Review of a minibinder against an agglutinin C-terminal domain-containing protein

The binder covered a surface of strands and adjoining loops on its target, an agglutinin C-terminal domain-containing protein. Tyrosine, methionine and isoleucine side chains lay there among acidic and other polar groups. All structures and binding effects described here were computed rather than measured, so however plausible, they remain predictions.

Target sequence: MNHLNFFINNFIKKDKKQRYHFLINGKWPKFANNIKHLDKHLNHHCVRIDNNAFEKFTQIIKHYTIKSGYYYDAYTNGMEISTHCLNNIHNDSLLICPDNNIAFYFHHDNWIWFCQIKP

Starting binder, 73 residues: MTPKEQILELVNEVRKANGKPPISGYKKVMVMYDTDTGEYHLFVTKKSGEVKIFKNISKEIADRILELLEELQ

Co-folded model of the target and the binder:
Amino acid sequence: MNHLNFFINNFIKKDKKQRYHFLINGKWPKFANNIKHLDKHLNHHCVRIDNNAFEKFTQIIKHYTIKSGYYYDAYTNGMEISTHCLNNIHNDSLLICPDNNIAFYFHHDNWIWFCQIKP
Amino acid sequence: MTPKEQILELVNEVRKANGKPPISGYKKVMVMYDTDTGEYHLFVTKKSGEVKIFKNISKEIADRILELLEELQ
């Protein structure tokens, strides 16, 4: 199972899952062009962080001991990156941490959506 | 020299090493460590909004940019 499948299955609204599965099975620009719209299609497992979003994001990384994740943006179709040097994440991007059942959506309005399937 | 100006110098050093002309400024920079390759990658958002990715920059430059980004926070 690729990591975008994990994200769609767990964090996208039921009525949008088939559309997103179609997008990720196409050429990368199709899904990449839709990252900026994800906030409208996230399900109830996802919470928007408005205030001090990056600080809270780093606290979540530390709390769950997240060591790495898979990074997606308009130019990057999944790169496993270390969390030890994450500062200044580009907007309209995803960091998917499947081993932790967590994902982050970095929105262009500087919101960070924290998505989690609780154990 | 300000941390932003020092970052611009480092960005232009990376650009020169990759055969690119210098830029006069940037909107945003990001450094990522790729766990699969062990390489550092530099992402530069130009003032235009265009993002340029420089893969496998030196650890010394990556570490220096990361220090300067922390100072800007």
């Amino acid at each position: 199972m690729n990591h975008l499948n994990f994200f769609i299955n767990n964090f996208i609204k039921k009525d949008k899952k088939q559309r997103y599965h179609f997008l990720i099975n196409g050429k990368w620009p199709k899904f990449a062009n839709n990252i900026k719209h994800l906030d409208k299609h996230l399900n109830h497992h996802c919470v928007r962080i408005d205030n001090n979003a990056f600080e809270k994001f780093t606290q979540i990384i530390k709390h769950y001991t997240i060591k790495s994740g898979y990074y997606y943006d308009a130019y990057t179709n999944g790169m496993e990156i270390s969390t030890h040097c994450l500062n200044n994440i580009h907007n309209d991007s995803l960091l998917i941490c499947p081993d932790n059942n967590i994902a982050f959506y970095f929105h262009h309005d500087n919101w960070i959506w924290f998505c989690q399937i609780k154990p | 020299m300000t941390p932003k100006e020092q970052i611009l110098e480092l960005v232009n050093e990376v650009r020169k090493a990759n055969g690119k002309p210098p830029i006069s400024g940037y909107k945003k920079v990001m450094v990522m460590y790729d766990t699969d390759t062990g390489e550092y990658h530099l992402f530069v958002t130009k003032k235009s909004g265009e993002v340029k990715i420089f893969k496998n920059i030196s650890k010394e430059i990556a570490d220096r940019i990361l220090e300067l980004l922390e100072e800007l926070q």

Each design was made from and compared with the parent sequence, meaning the best one up to that point.

The first design was L68N+E70G, and the predicted verdict was a large loss. Neither position, both in the binder's second helix, had been in steady contact with the target, yet the variant could not be placed reliably. Lost contacts did not explain this, though removing a leucine and adding a flexible glycine may have destabilized the helix.

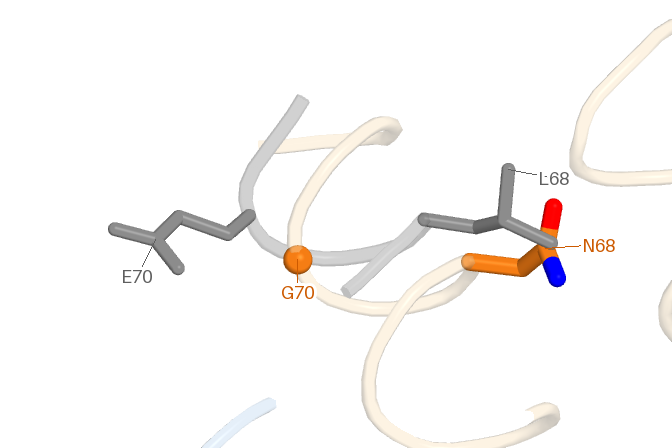
Binder swaps L68N+E70G, with old side chains gray and new ones orange; target residues, blue in close-ups, are too distant to appear. The close-ups each come from a single predicted structure, whose polar contacts are dashed; a bond that most other predictions lack is treated as absent in the text.

Applied to the starting binder, M30T+V31G was predicted to be highly detrimental to binding. In the binder's first strand, M30 had rested against target Y71, N88, I89 and H90, while V31 only grazed target C85. No dependable complex emerged. Threonine's shorter reach or glycine's poor fit to a strand could have been responsible.

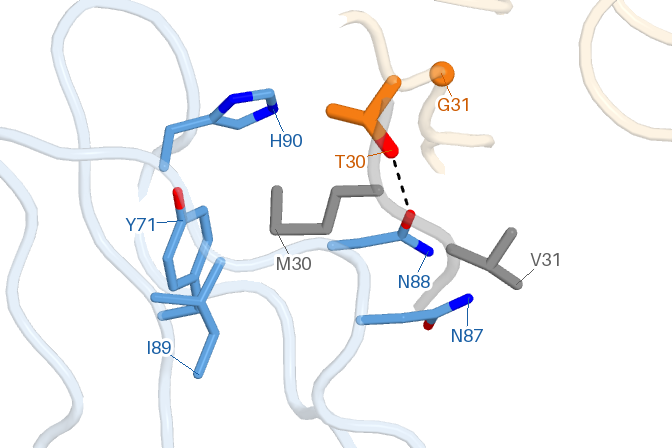
M30T+V31G beside target Y71, N88, I89 and H90.

Relative to the parent sequence, M30R+V51L greatly weakened the modelled association, leaving the binding position uncertain. It put a charge at the partly hydrophobic site of binder M30 and enlarged V51, a third-strand residue that had touched target Y75 and H90. The two effects could not be separated.

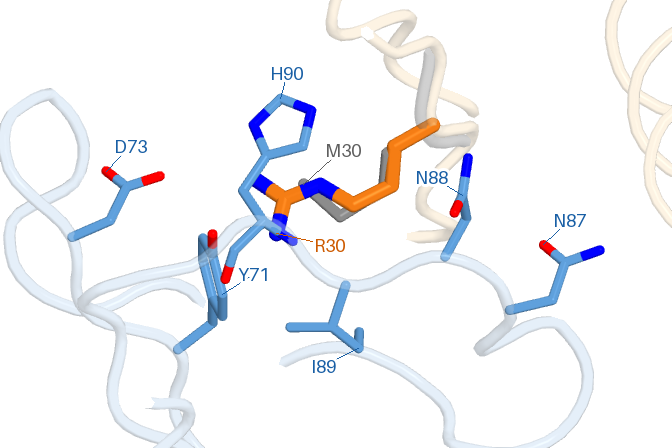
M30R laid onto the earlier pose, near target Y71, D73 and H90.

Benchmarked against the parent sequence, V29Y+V51W ranked far lower for predicted binding. Binder V29, in the first strand, had hydrogen-bonded to target N88 through its backbone, which tyrosine could in principle also do. The variant had no convincing placement, perhaps because the large rings crowded the fold or the space beside target Y75 and H90.

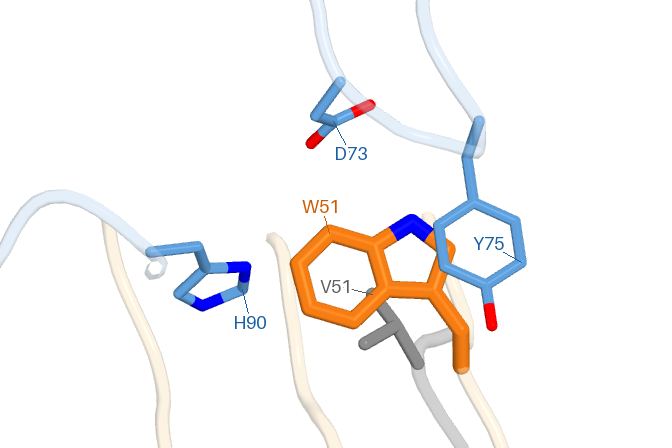
V51W laid onto the earlier pose, beside target D73, Y75 and H90.

In terms of computed binding, M32V+H41L was neither a clear gain nor a loss, and it was not kept. In the first strand, binder M32 had reached target Y71, M79 and I81, whereas valine reached only I81. In the second strand, leucine met target M79 as H41 had. Both sites seemed to tolerate aliphatic side chains, although opposing effects might have cancelled.

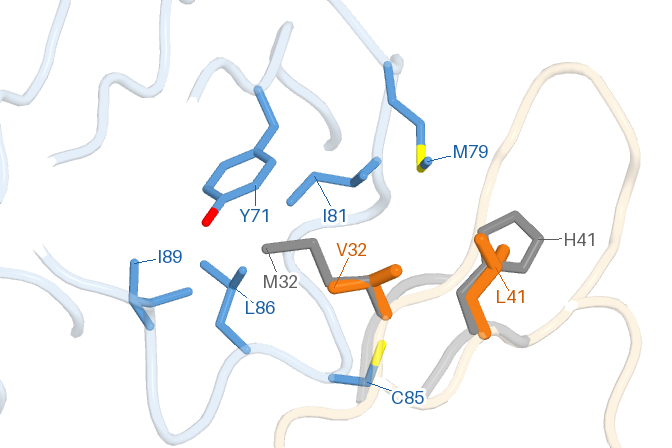
M32V+H41L with target Y71, M79 and I81.

M30S+D36N+L66N appeared to improve predicted binding and became the parent sequence. Binder S30 gave up target Y71 but stayed against N88 and hydrogen-bonded to H90 and the I89 backbone. In the second helix, N66 traded leucine's contact with target C85 for a hydrogen bond to N87, while loop residue 36 still only brushed target E80. Elsewhere, binder F43 gained target Y71, binder E70 gained N87, and binder Y33 lost H84. Polar partners plausibly suited the target's asparagine-bearing loop, but no single swap could be credited.

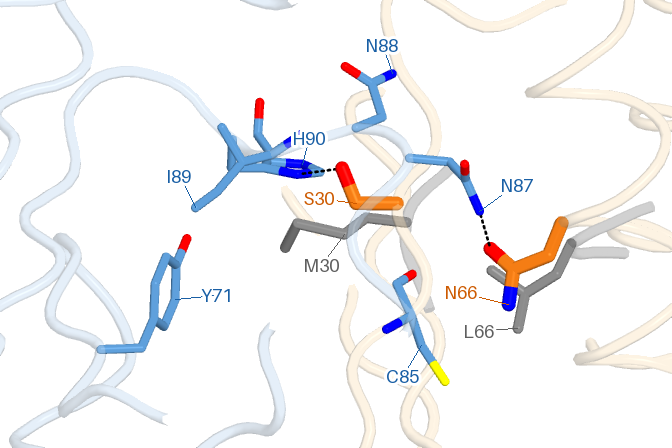
M30S and L66N with target C85, N87, N88, I89 and H90.

For S30M+Y33R, the computed verdict was a heavy loss. Binder Y33, in the first strand, had lain against target S82 and paired with it backbone to backbone; the variant found no trustworthy arrangement. Since methionine had been accommodated at position 30 in the starting binder, arginine was the likelier cause.

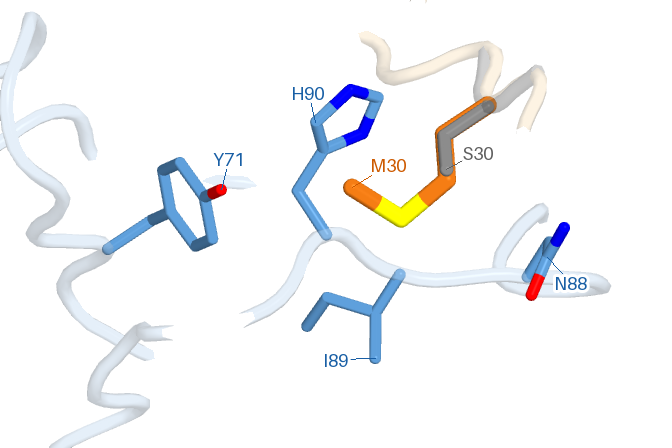
S30M laid onto the earlier pose, among target Y71, N88, I89 and H90.

S30Y+V51D was predicted to be very harmful to binding, and its complex was unresolved. Tyrosine may have been too bulky where binder S30 had bonded to the target loop. Aspartate, meanwhile, put a charge in place of the nonpolar contact with target Y75 and H90.

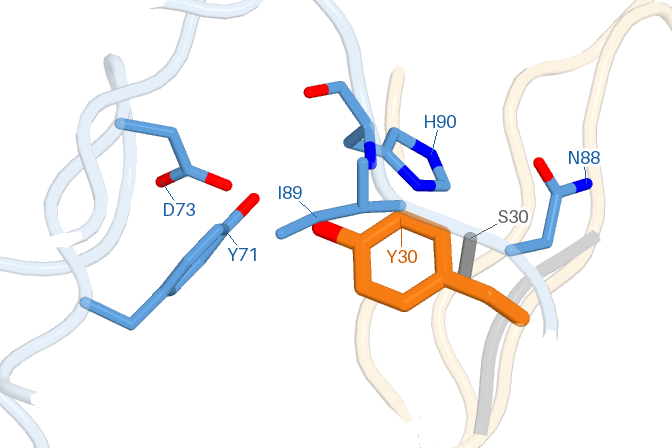
S30Y laid onto the earlier pose, near target Y71, D73 and H90.

Relative to the parent sequence, S30M+M32L greatly strengthened the modelled association and was carried forward. Binder M30 exchanged serine's hydrogen bonds for its original seat against target Y71, N88, I89 and H90. L32 kept target Y71 and I81 but released M79 and I89, and binder F43 lost Y71. Methionine beside the less flexible leucine may have fitted this hydrophobic patch more snugly. The result also suggested that serine had not been essential to the earlier gain.

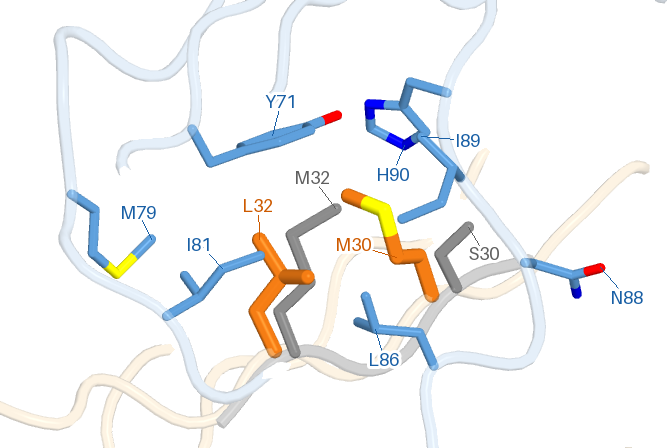
S30M+M32L with target Y71, M79, I81, I89 and H90.

Against this new parent sequence, Y33R+N36D ranked far lower for predicted binding. The binder shifted, with R33 pairing its backbone with target E80 instead of S82 and forming a salt bridge there, while D36 made no lasting contact. Binder L32 and F43 picked up contacts, but K28 and M30 lost target I89, and D34 lost target M79. The salt bridge apparently did not compensate. Y33R had now featured in two large losses, though never alone.

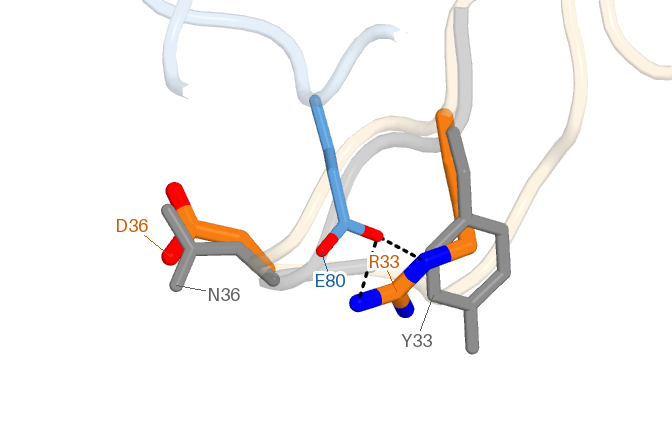
Y33R+N36D near target E80, with the old binder laid onto the new pose.

For expected binding, A17E+F43M was a long step backward. Position 17, in the binder's first helix, had no steady target contact either way, and M43 in the second strand met target H90 as phenylalanine had. The binder nevertheless moved: its M30 lost H90, and its Y33 switched from target S82 to E80. The rigid ring may have helped hold the earlier arrangement.

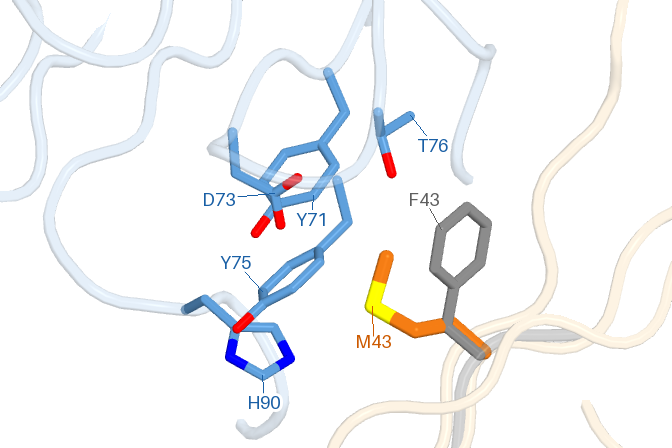
F43M near target Y71, Y75 and H90, with the old binder laid onto the new pose.

K28I+M30F appeared to impair predicted binding severely, with no credible bound structure. Binder K28, in the first strand, had lain along target N88 and hydrogen-bonded to the I89 backbone. An isoleucine side chain cannot make that bond, and phenylalanine may have been too rigid for methionine's site.

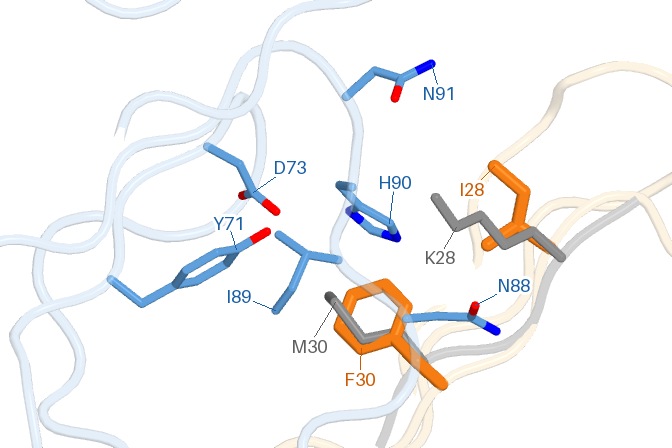
K28I+M30F laid onto the earlier pose, near target Y71, N88, I89 and H90.

Next came K28E+L32I, and the predicted verdict was a large loss. Its placement on the target was unreliable. Glutamate reversed the charge at binder position 28 and could not donate lysine's hydrogen bond, while isoleucine's different branching may have disturbed the fit against target Y71 and I81. Loss of the lysine was a shared suspect with the previous design.

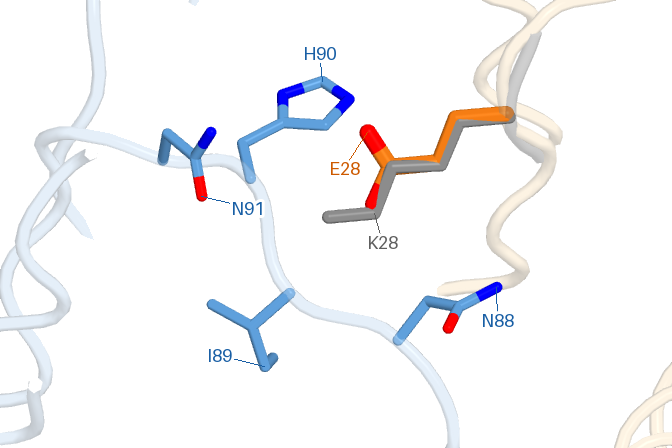
K28E laid onto the earlier pose, beside target N88, I89, H90 and N91.

Applied to the parent sequence, Y33H+L72M was predicted to be roughly neutral and was not retained. Binder H33 preserved both the backbone pairing and the packing with target S82, so tyrosine itself seemed dispensable. Position 72, in the second helix, had no persistent target contact before or after.

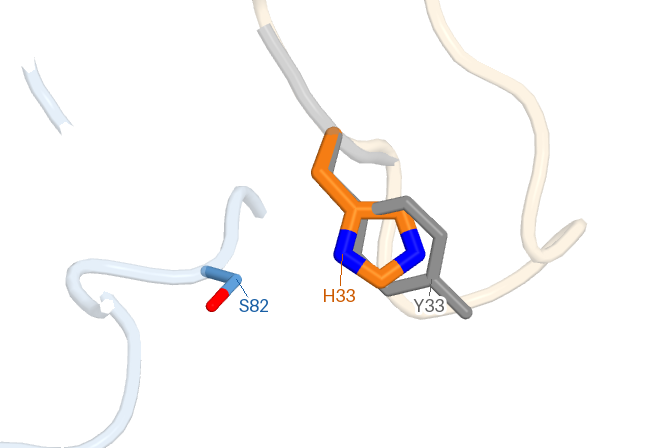
Y33H beside target S82.

F43R+E70G strengthened the computed association and became the parent sequence. Where binder F43 had touched only target H90, arginine formed a salt bridge with D73, hydrogen-bonded to T76 and H90, and lay against Y75 and H90. Binder G70 lost glutamate's contact with target N87 and merely skimmed H84. As the binder shifted, its M30 left target N88, I89 and H90 and gained I81, its L32 reached T76, and its Y33 paired with the E80 backbone.

Arginine's long stem and charged tip plausibly suited this aromatic and acidic patch, though the swap was not tested alone. Both E70G and pairing with target E80 had appeared in losing designs, so neither was enough to forecast a loss.

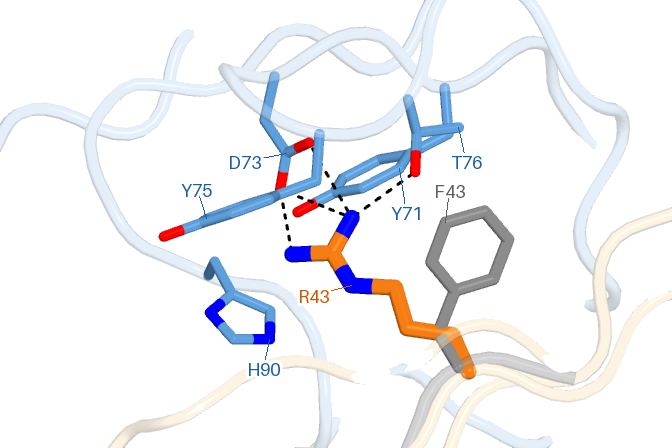
F43R with target D73, Y75, T76 and H90, with the old binder laid onto the new pose.

Benchmarked against that parent sequence, M30N+V51Q+Q73T ranked far lower for predicted binding and had no well-defined placement. Polar amides replaced binder M30, which had met target Y71 and I81, and V51, which had met Y75. The binder's terminal Q73 had touched target H84 and L86 and hydrogen-bonded to the backbones of T83, L86 and N87, a reach threonine probably lacked. Any of the swaps could have contributed.

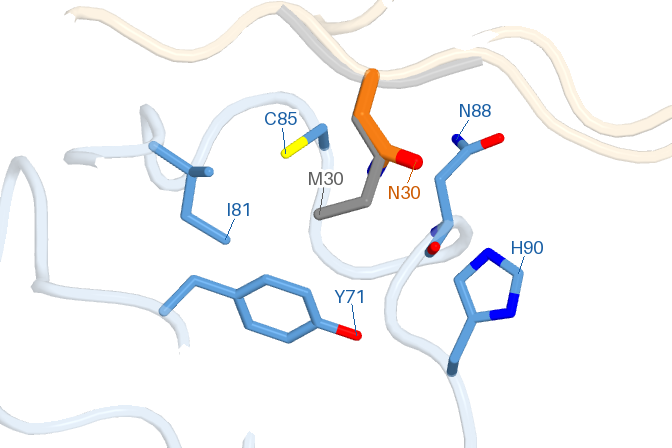
M30N laid onto the earlier pose, near target Y71, I81 and H90.

The best design overall carried M32L+D36N+F43R+L66N+E70G. It ranked far above the start for predicted binding, and its interface was modelled with confidence.

Final sequence: MTPKEQILELVNEVRKANGKPPISGYKKVMVLYDTNTGEYHLRVTKKSGEVKIFKNISKEIADRINELLGELQ

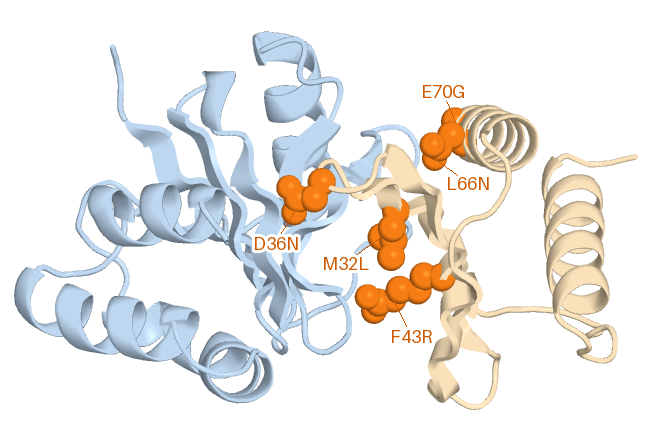
The whole final complex, with the target pale blue, the binder pale orange and side chains that differ from the start as orange spheres.

The predictions favored a binder whose first strand made backbone hydrogen bonds, from V29 to target N88 and from Y33 to target E80 or S82. Along that strand they favored lysine at 28 for the target I89 backbone, methionine at 30 with leucine at 32 for the patch around target Y71, M79 and I81, and tyrosine or histidine at 33. The best design also had arginine at 43 facing target D73, T76 and H90, a small hydrophobic valine at 51 against target Y75, and glutamine at 73 along the target loop. Binder N36 and N66 arrived with a gain but made no steady contact in the final complex.

The predictions disfavored designs that replaced binder K28, put aromatic or charged residues, threonine or asparagine at 30, put arginine at 33, or made 51 larger or polar. Every design combined swaps, so these preferences were inferences about individual positions, and even changes away from the interface could accompany a large predicted loss.